# Designing an antibody Fv against a DUF4258 protein

The binder covers a mixed surface on a DUF4258 domain-containing protein from Bacillota: an arginine-bearing helix, neighbouring strands with hydrophobic side chains, and loops carrying aromatic and acidic residues. All structures and outcomes here are model predictions, not experimental results.

Target: MLFDIDDIRRALQEDNIQWSGHVLTRMQQREIKVKDVIKCVLSGEIIEYYSSDYPFPSCLIAGRCDNDKVLHVVCSLGEGNVWMITAYYPNTNEWLEDFKTRRR

Starting design: VH: EVQLQQSGPELVKPGASVKVSCKASGYTFTDYDIYWVKQSHGKSLEWIGYIDPYDGVTSYNQKFKGKATLTVDKSSSTAFMHLNSLTSEDSAVYYCARALSLRVRAFAYWGQGTSVTVSS VL: DIVLTQSPASLAVSLGQRATISCKASQSLFWSGASSLNWYQQKPGQPPKLLIYAASQLQSAIPARFSGSGSGTDFTLNIHPVQEEDAATYYCQQSFSDPQTFGGGTKLEIK

The prefixes H: and L: mark the binder's heavy and light chains, each numbered sequentially, and residues without a prefix belong to the target. Each mutant is made from the best design so far and compared with it.

## L:W31N and L:D98T

Is this pair of mutations an upgrade?

Result: No, a large predicted downgrade. In CDR-L1, L:W31 lies against Q18, S20 and W83, while the small asparagine finds no stable contact. L:D98 in CDR-L3 only grazes H22, and threonine loses even that. The missing indole is the likelier cause, though the mutations are not separated.

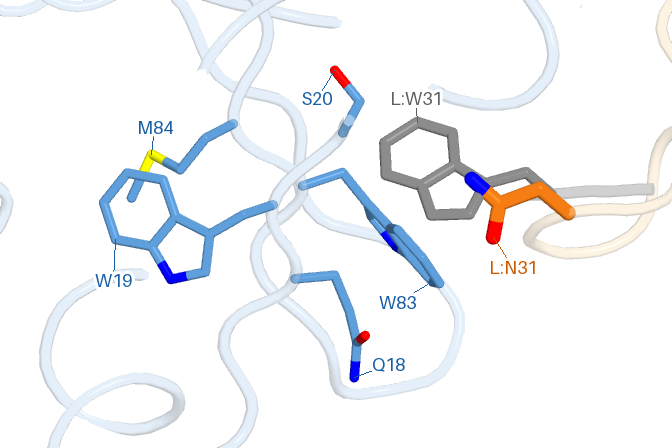
L:W31N near Q18, S20 and W83, with the old side chain gray, the new one orange and target residues blue. Dashes in these pictures mark polar contacts in a single prediction; the text counts only contacts that most of the models share.

## L:Q57R

Is L:Q57R expected to enhance affinity, reduce it or be neutral?

Result: Affinity-reducing, by prediction. The CDR-L2 glutamine both packs against Y54 and hydrogen-bonds to it. Arginine keeps only the packing, and H:R103 loses its bond to the Y54 backbone. The amide seems better suited to this tyrosine.

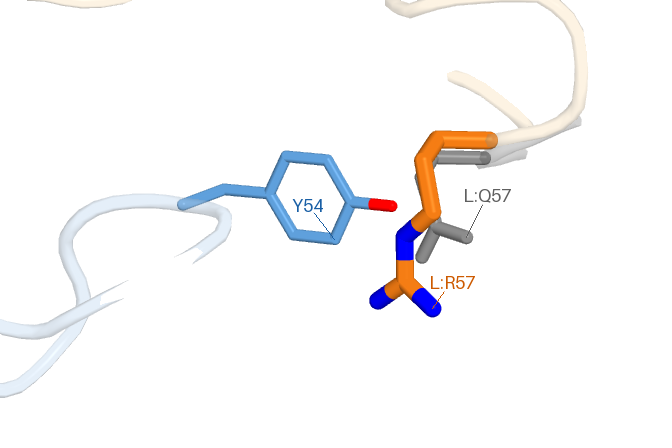
L:Q57R beside target Y54.

## H:Y54F

How does H:Y54F compare with the best design so far?

Result: It probably underperforms. The CDR-H2 tyrosine hydrogen-bonds to the backbone of Y89 and N91. Phenylalanine packs along Y88 to N91 and against E94, but has no hydroxyl. Extra packing apparently cannot replace polar contact with this loop.

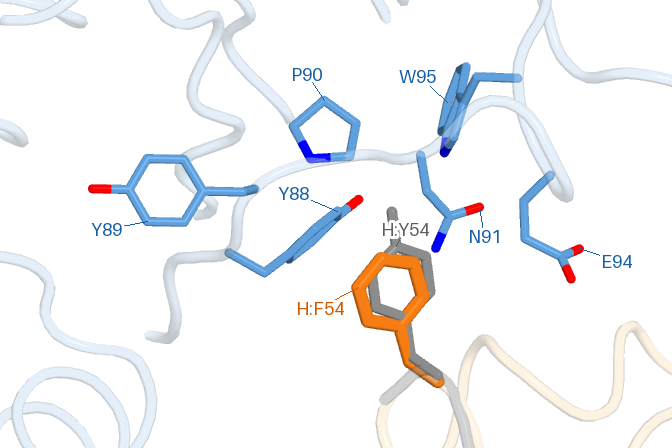
H:Y54F near Y88, Y89, N91 and E94.

## H:D33E and L:Y53K

Do these mutations make an upgrade?

Result: No, more of a predicted sidegrade. Glutamate preserves the CDR-H1 salt bridge to R26, while lysine gives up the framework tyrosine's packing on Y54. Elsewhere, H:D52 loses its bridge to R26 and L:W31 gains contact with W19 and I85, so losses and gains may cancel.

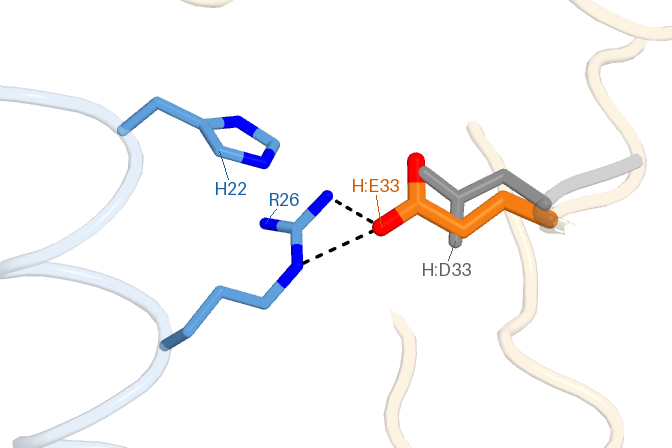
H:D33E near H22 and R26.

## H:V57D

How would you classify the predicted effect of H:V57D on affinity?

Result: Neutral in the model. This CDR-H2 valine rests against Q29 and R30. Aspartate trades the R30 contact for a salt bridge to R26 and a hydrogen bond to Q29. Burying a charge has a cost, which may offset the new bonds.

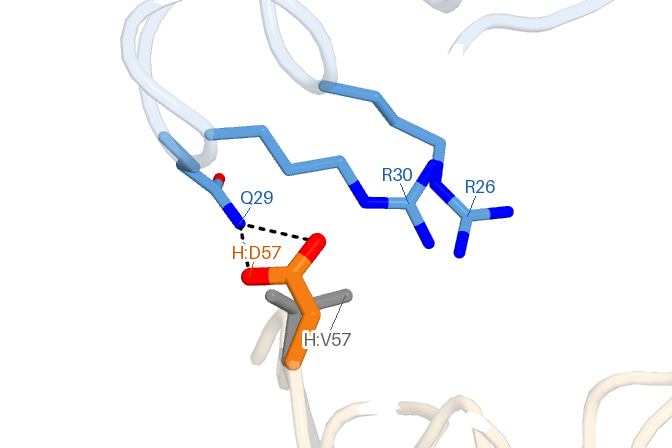
H:V57D beside R26, Q29 and R30.

## L:S32R

How does L:S32R fare against the best design so far?

Result: It probably falls far short. The CDR-L1 serine sits against W83, and with arginine the binder cannot be placed reliably on the target. Crowding is plausible, but there are no trustworthy new contacts to confirm it.

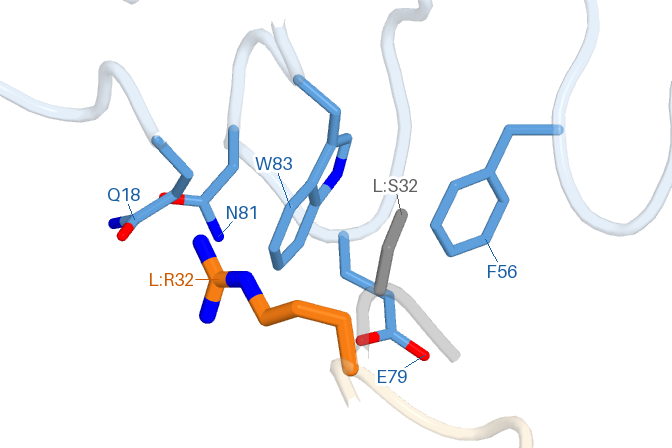
L:S32R laid onto the earlier design's pose, near F56, E79 and W83.

## L:P99V

Is L:P99V an upgrade?

Result: Yes, a predicted upgrade, and it is carried forward. Neither residue at this CDR-L3 position contacts the target steadily. The neighbouring L:D98 gains packing on T25, L:W31 on W19 and H:Y54 on N91, while CDR-H3 loses contacts with D53 and Y54. Removing proline may let the loop settle differently, an indirect effect that the contacts do not establish.

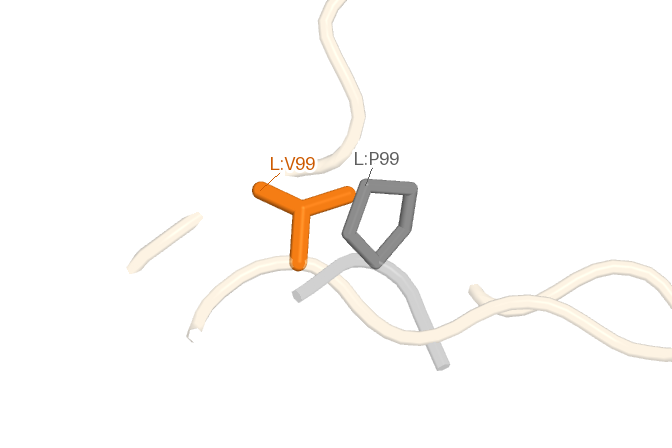
L:P99V, with no target residue close enough to draw.

## H:D52M

Should H:D52M raise predicted affinity, lower it or leave it unchanged?

Result: Predicted affinity is about unchanged. The CDR-H2 aspartate forms salt bridges with R26 and R30, which methionine only brushes. Those bridges seem dispensable, perhaps because H:D33 and H:D55 already pair with the same arginines.

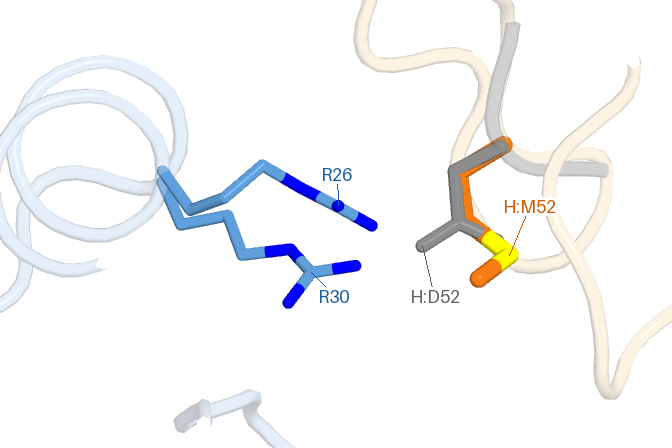
H:D52M near R26 and R30.

## H:D33N and H:Y54S

How does this mutant compare with the best design so far?

Result: It probably underperforms by a wide margin. Uncharged asparagine loses the salt bridge to R26. Serine hardly reaches N91, giving up the tyrosine's hydrogen bonds and its packing on Y88 and E94. Either loss could be responsible.

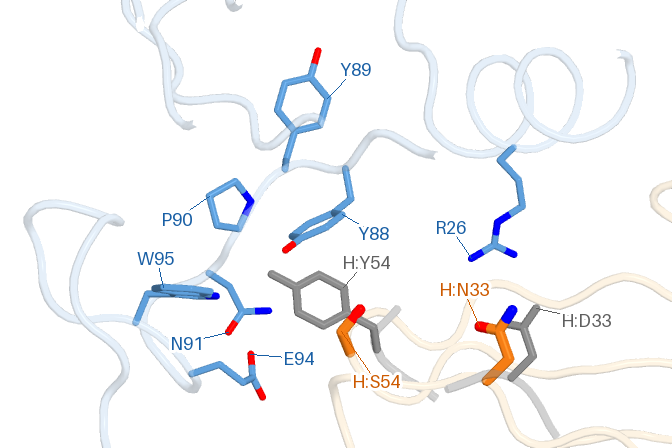
H:D33N and H:Y54S, with R26, Y88, N91 and E94.

## L:W31Y

Does L:W31Y upgrade the design?

Result: No, the model predicts a downgrade. Tyrosine still packs against Q18, W19, S20 and W83, and adds hydrogen bonds to the backbone of Q18, S20 and M84, although H:V57 loses contact with R30. The contacts do not readily explain the drop, but the larger indole may cover this patch better.

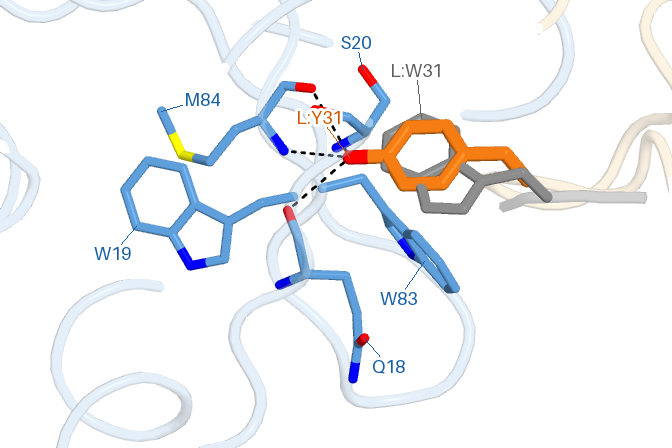
L:W31Y among Q18, W19, S20, W83 and M84.

## H:Y50W and L:W31L

Is this pair predicted to be affinity-enhancing, affinity-reducing or neutral?

Result: Strongly affinity-reducing, by prediction. In CDR-H2, tryptophan keeps the tyrosine's packing on H22 and R26 but loses its hydrogen bond to R26. Leucine at L:31 holds only W83, releasing Q18, W19 and S20. This fits a preference for a broad ring at L:31, though both mutations may contribute.

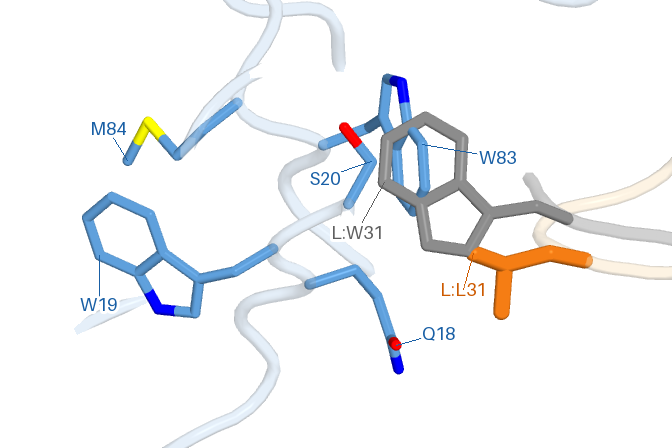
L:W31L near Q18, W19, S20 and W83.

## L:Y53N and L:D98N

How does this mutant measure up to the best design so far?

Result: It probably matches it. L:N53 loses the packing on Y54, while CDR-H3 gains contacts with D53 and Y54. L:N98 keeps the aspartate's hydrogen bond to H22 and its packing on H22 and T25, suggesting that shape and polarity matter more there than charge.

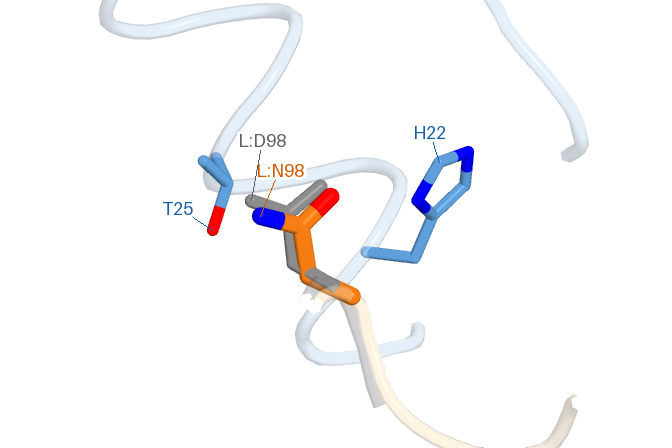
L:D98N beside H22 and T25.

## L:Y53V and L:D98W

Is this combination an upgrade?

Result: No, a large downgrade in the model. Valine loses contact with Y54, as lysine and asparagine did in mutants that held level. Tryptophan touches H22 but gives up the hydrogen bond and the T25 contact. Suspicion therefore falls on the bulky L:W98, although it is not tested alone.

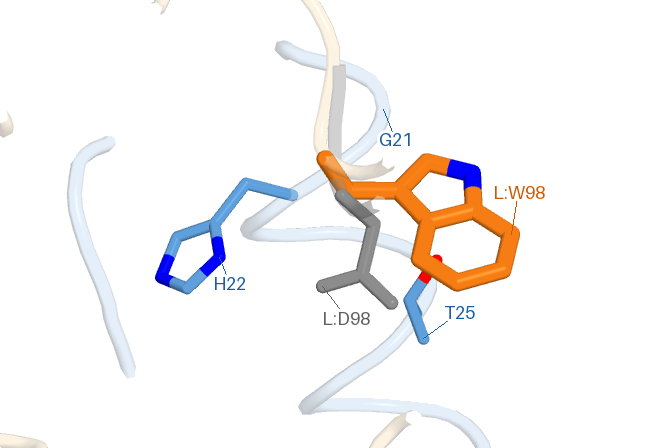
L:D98W near G21, H22 and T25.

## H:Y50W and L:Y53R

How would you classify this mutant's expected affinity?

Result: It is predicted to be greatly reduced. H:W50 packs only on R26, losing the hydrogen bond to it and the contact with H22. L:R53 makes no lasting contact with Y54. Both mutants containing H:Y50W fare very poorly, which suggests, without isolating it, that the larger ring fits badly against the helix.

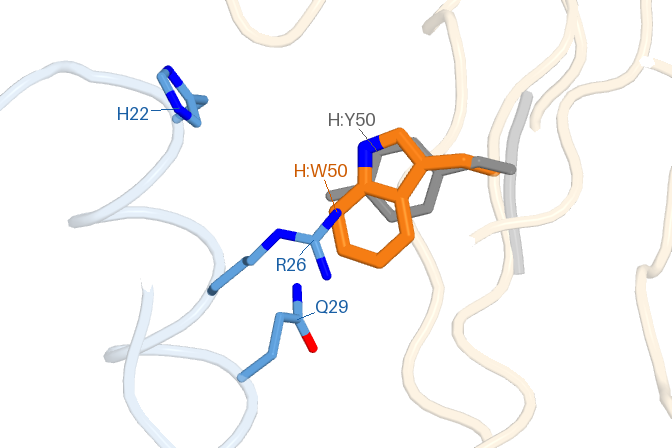
H:Y50W near H22, R26 and Q29.

## L:Q57F

How does L:Q57F compare with the best design so far?

Result: It probably underperforms. Phenylalanine packs against Y54 but cannot hydrogen-bond to it, and L:A34 loses contact with P55. Arginine loses the same bond and also does worse, which points to glutamine's hydrogen bond as the useful feature.

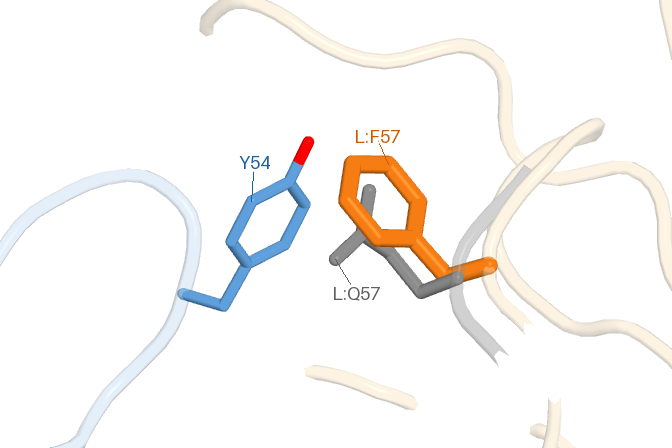
L:Q57F beside target Y54.

## H:D52A

Is H:D52A an upgrade?

Result: Yes, a predicted upgrade, and it joins L:P99V. Alanine gives up the salt bridges and only skims R26 and R30, with no new contact to explain the gain. Removing an acid from between H:D33 and H:D55 may ease repulsion. Since methionine merely breaks even, small size probably matters too.

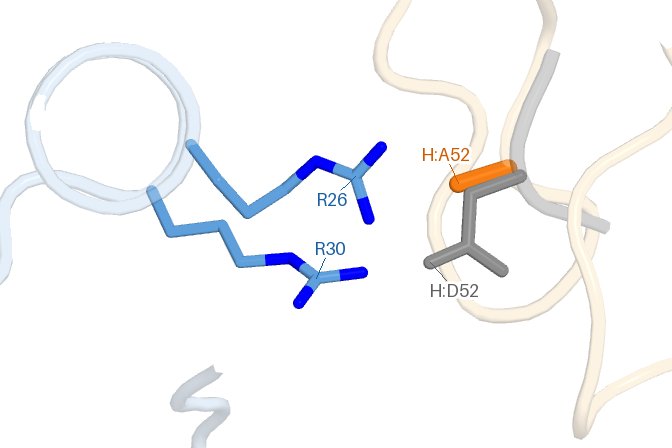
H:D52A near R26 and R30.

## H:Y54N and L:S36E

Should this pair enhance predicted affinity, reduce it or be neutral?

Result: It is affinity-enhancing in the model, and both mutations are kept. H:N54 gives up the ring's packing but hydrogen-bonds to R30 and, through its backbone, to N91. Position L:36 in CDR-L1 has no steady contact before or after. Elsewhere, framework H:K74 gains a salt bridge to E94 and H:L102 packs on V74. Polar links at H:54 may matter more than the ring, but neither mutation can be credited alone.

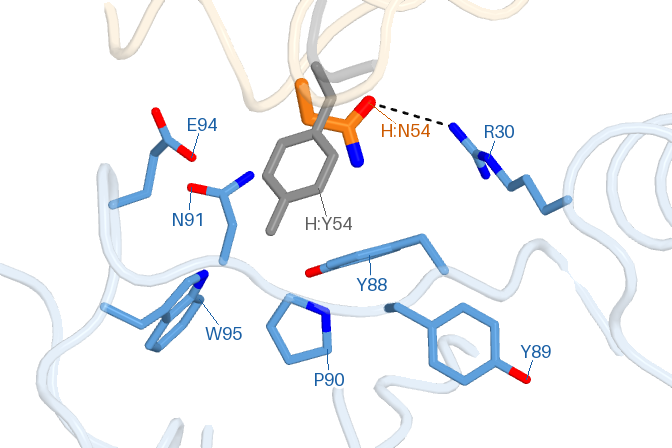
H:Y54N near R30, Y88, N91 and E94.

## H:T30K and L:G33W

How does this mutant fare against the best design so far?

Result: It probably underperforms. In CDR-H1, lysine touches E94 as threonine did, but the bridge from H:K74 to E94 disappears. In CDR-L1, glycine only skims P55 and F56, whereas tryptophan packs on F56, E79 and W83. The lost bridge or the loss of glycine's flexibility may outweigh that packing.

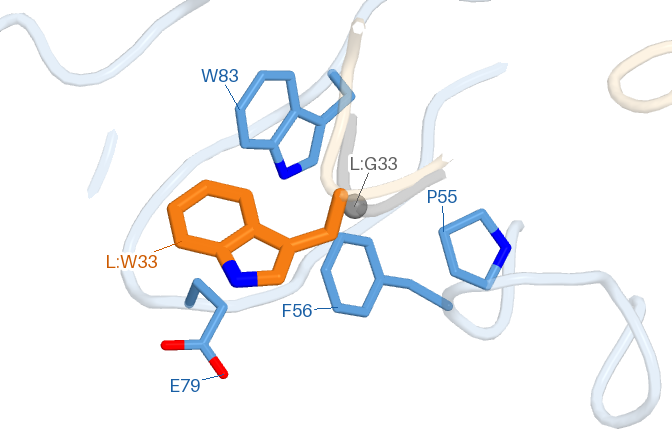
L:G33W near P55, F56, E79 and W83.

## The final design

The best design overall carries L:P99V, H:D52A, H:Y54N and L:S36E. It is predicted to be far better than the start, with a confidently modelled interface.

Final design: VH: EVQLQQSGPELVKPGASVKVSCKASGYTFTDYDIYWVKQSHGKSLEWIGYIAPNDGVTSYNQKFKGKATLTVDKSSSTAFMHLNSLTSEDSAVYYCARALSLRVRAFAYWGQGTSVTVSS VL: DIVLTQSPASLAVSLGQRATISCKASQSLFWSGASELNWYQQKPGQPPKLLIYAASQLQSAIPARFSGSGSGTDFTLNIHPVQEEDAATYYCQQSFSDVQTFGGGTKLEIK

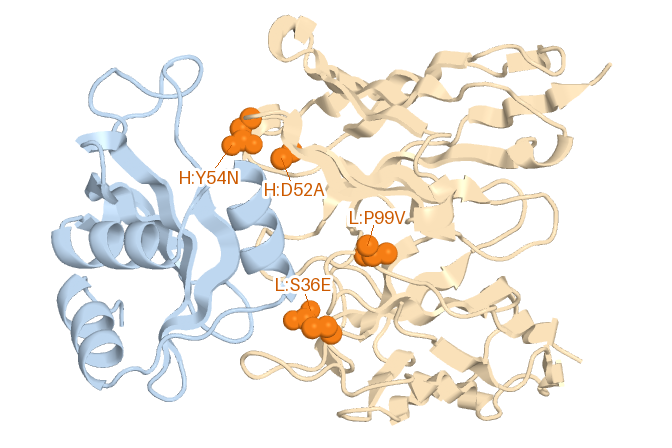
The final complex, with the target pale blue, the binder pale orange and side chains that differ from the start as orange spheres.

## What this target wants

At the helix, the predictions favor acids at H:33 and H:55 facing R26 and R30, but a small alanine at H:52. They favor tyrosine at H:50 against H22 and R26, and a compact polar residue at L:98 against H22 and T25. Position H:54 appears to need hydrogen-bonding ability and enough reach to link to N91.

The patch around W19, S20 and W83 prefers tryptophan at L:31, with serine beside it at L:32. Target Y54 prefers glutamine at L:57, while the ring at L:53 seems dispensable. CDR-H3 covers D53, Y54, V74 and I85, though it is never mutated here. Away from direct contact, valine is favored over proline at L:99.

The predictions argue against replacing L:W31 or L:Q57, against phenylalanine at H:54 and arginine at L:32, and, less certainly, against tryptophan at H:50 or L:98. Extra contacts alone do not reliably improve predicted binding.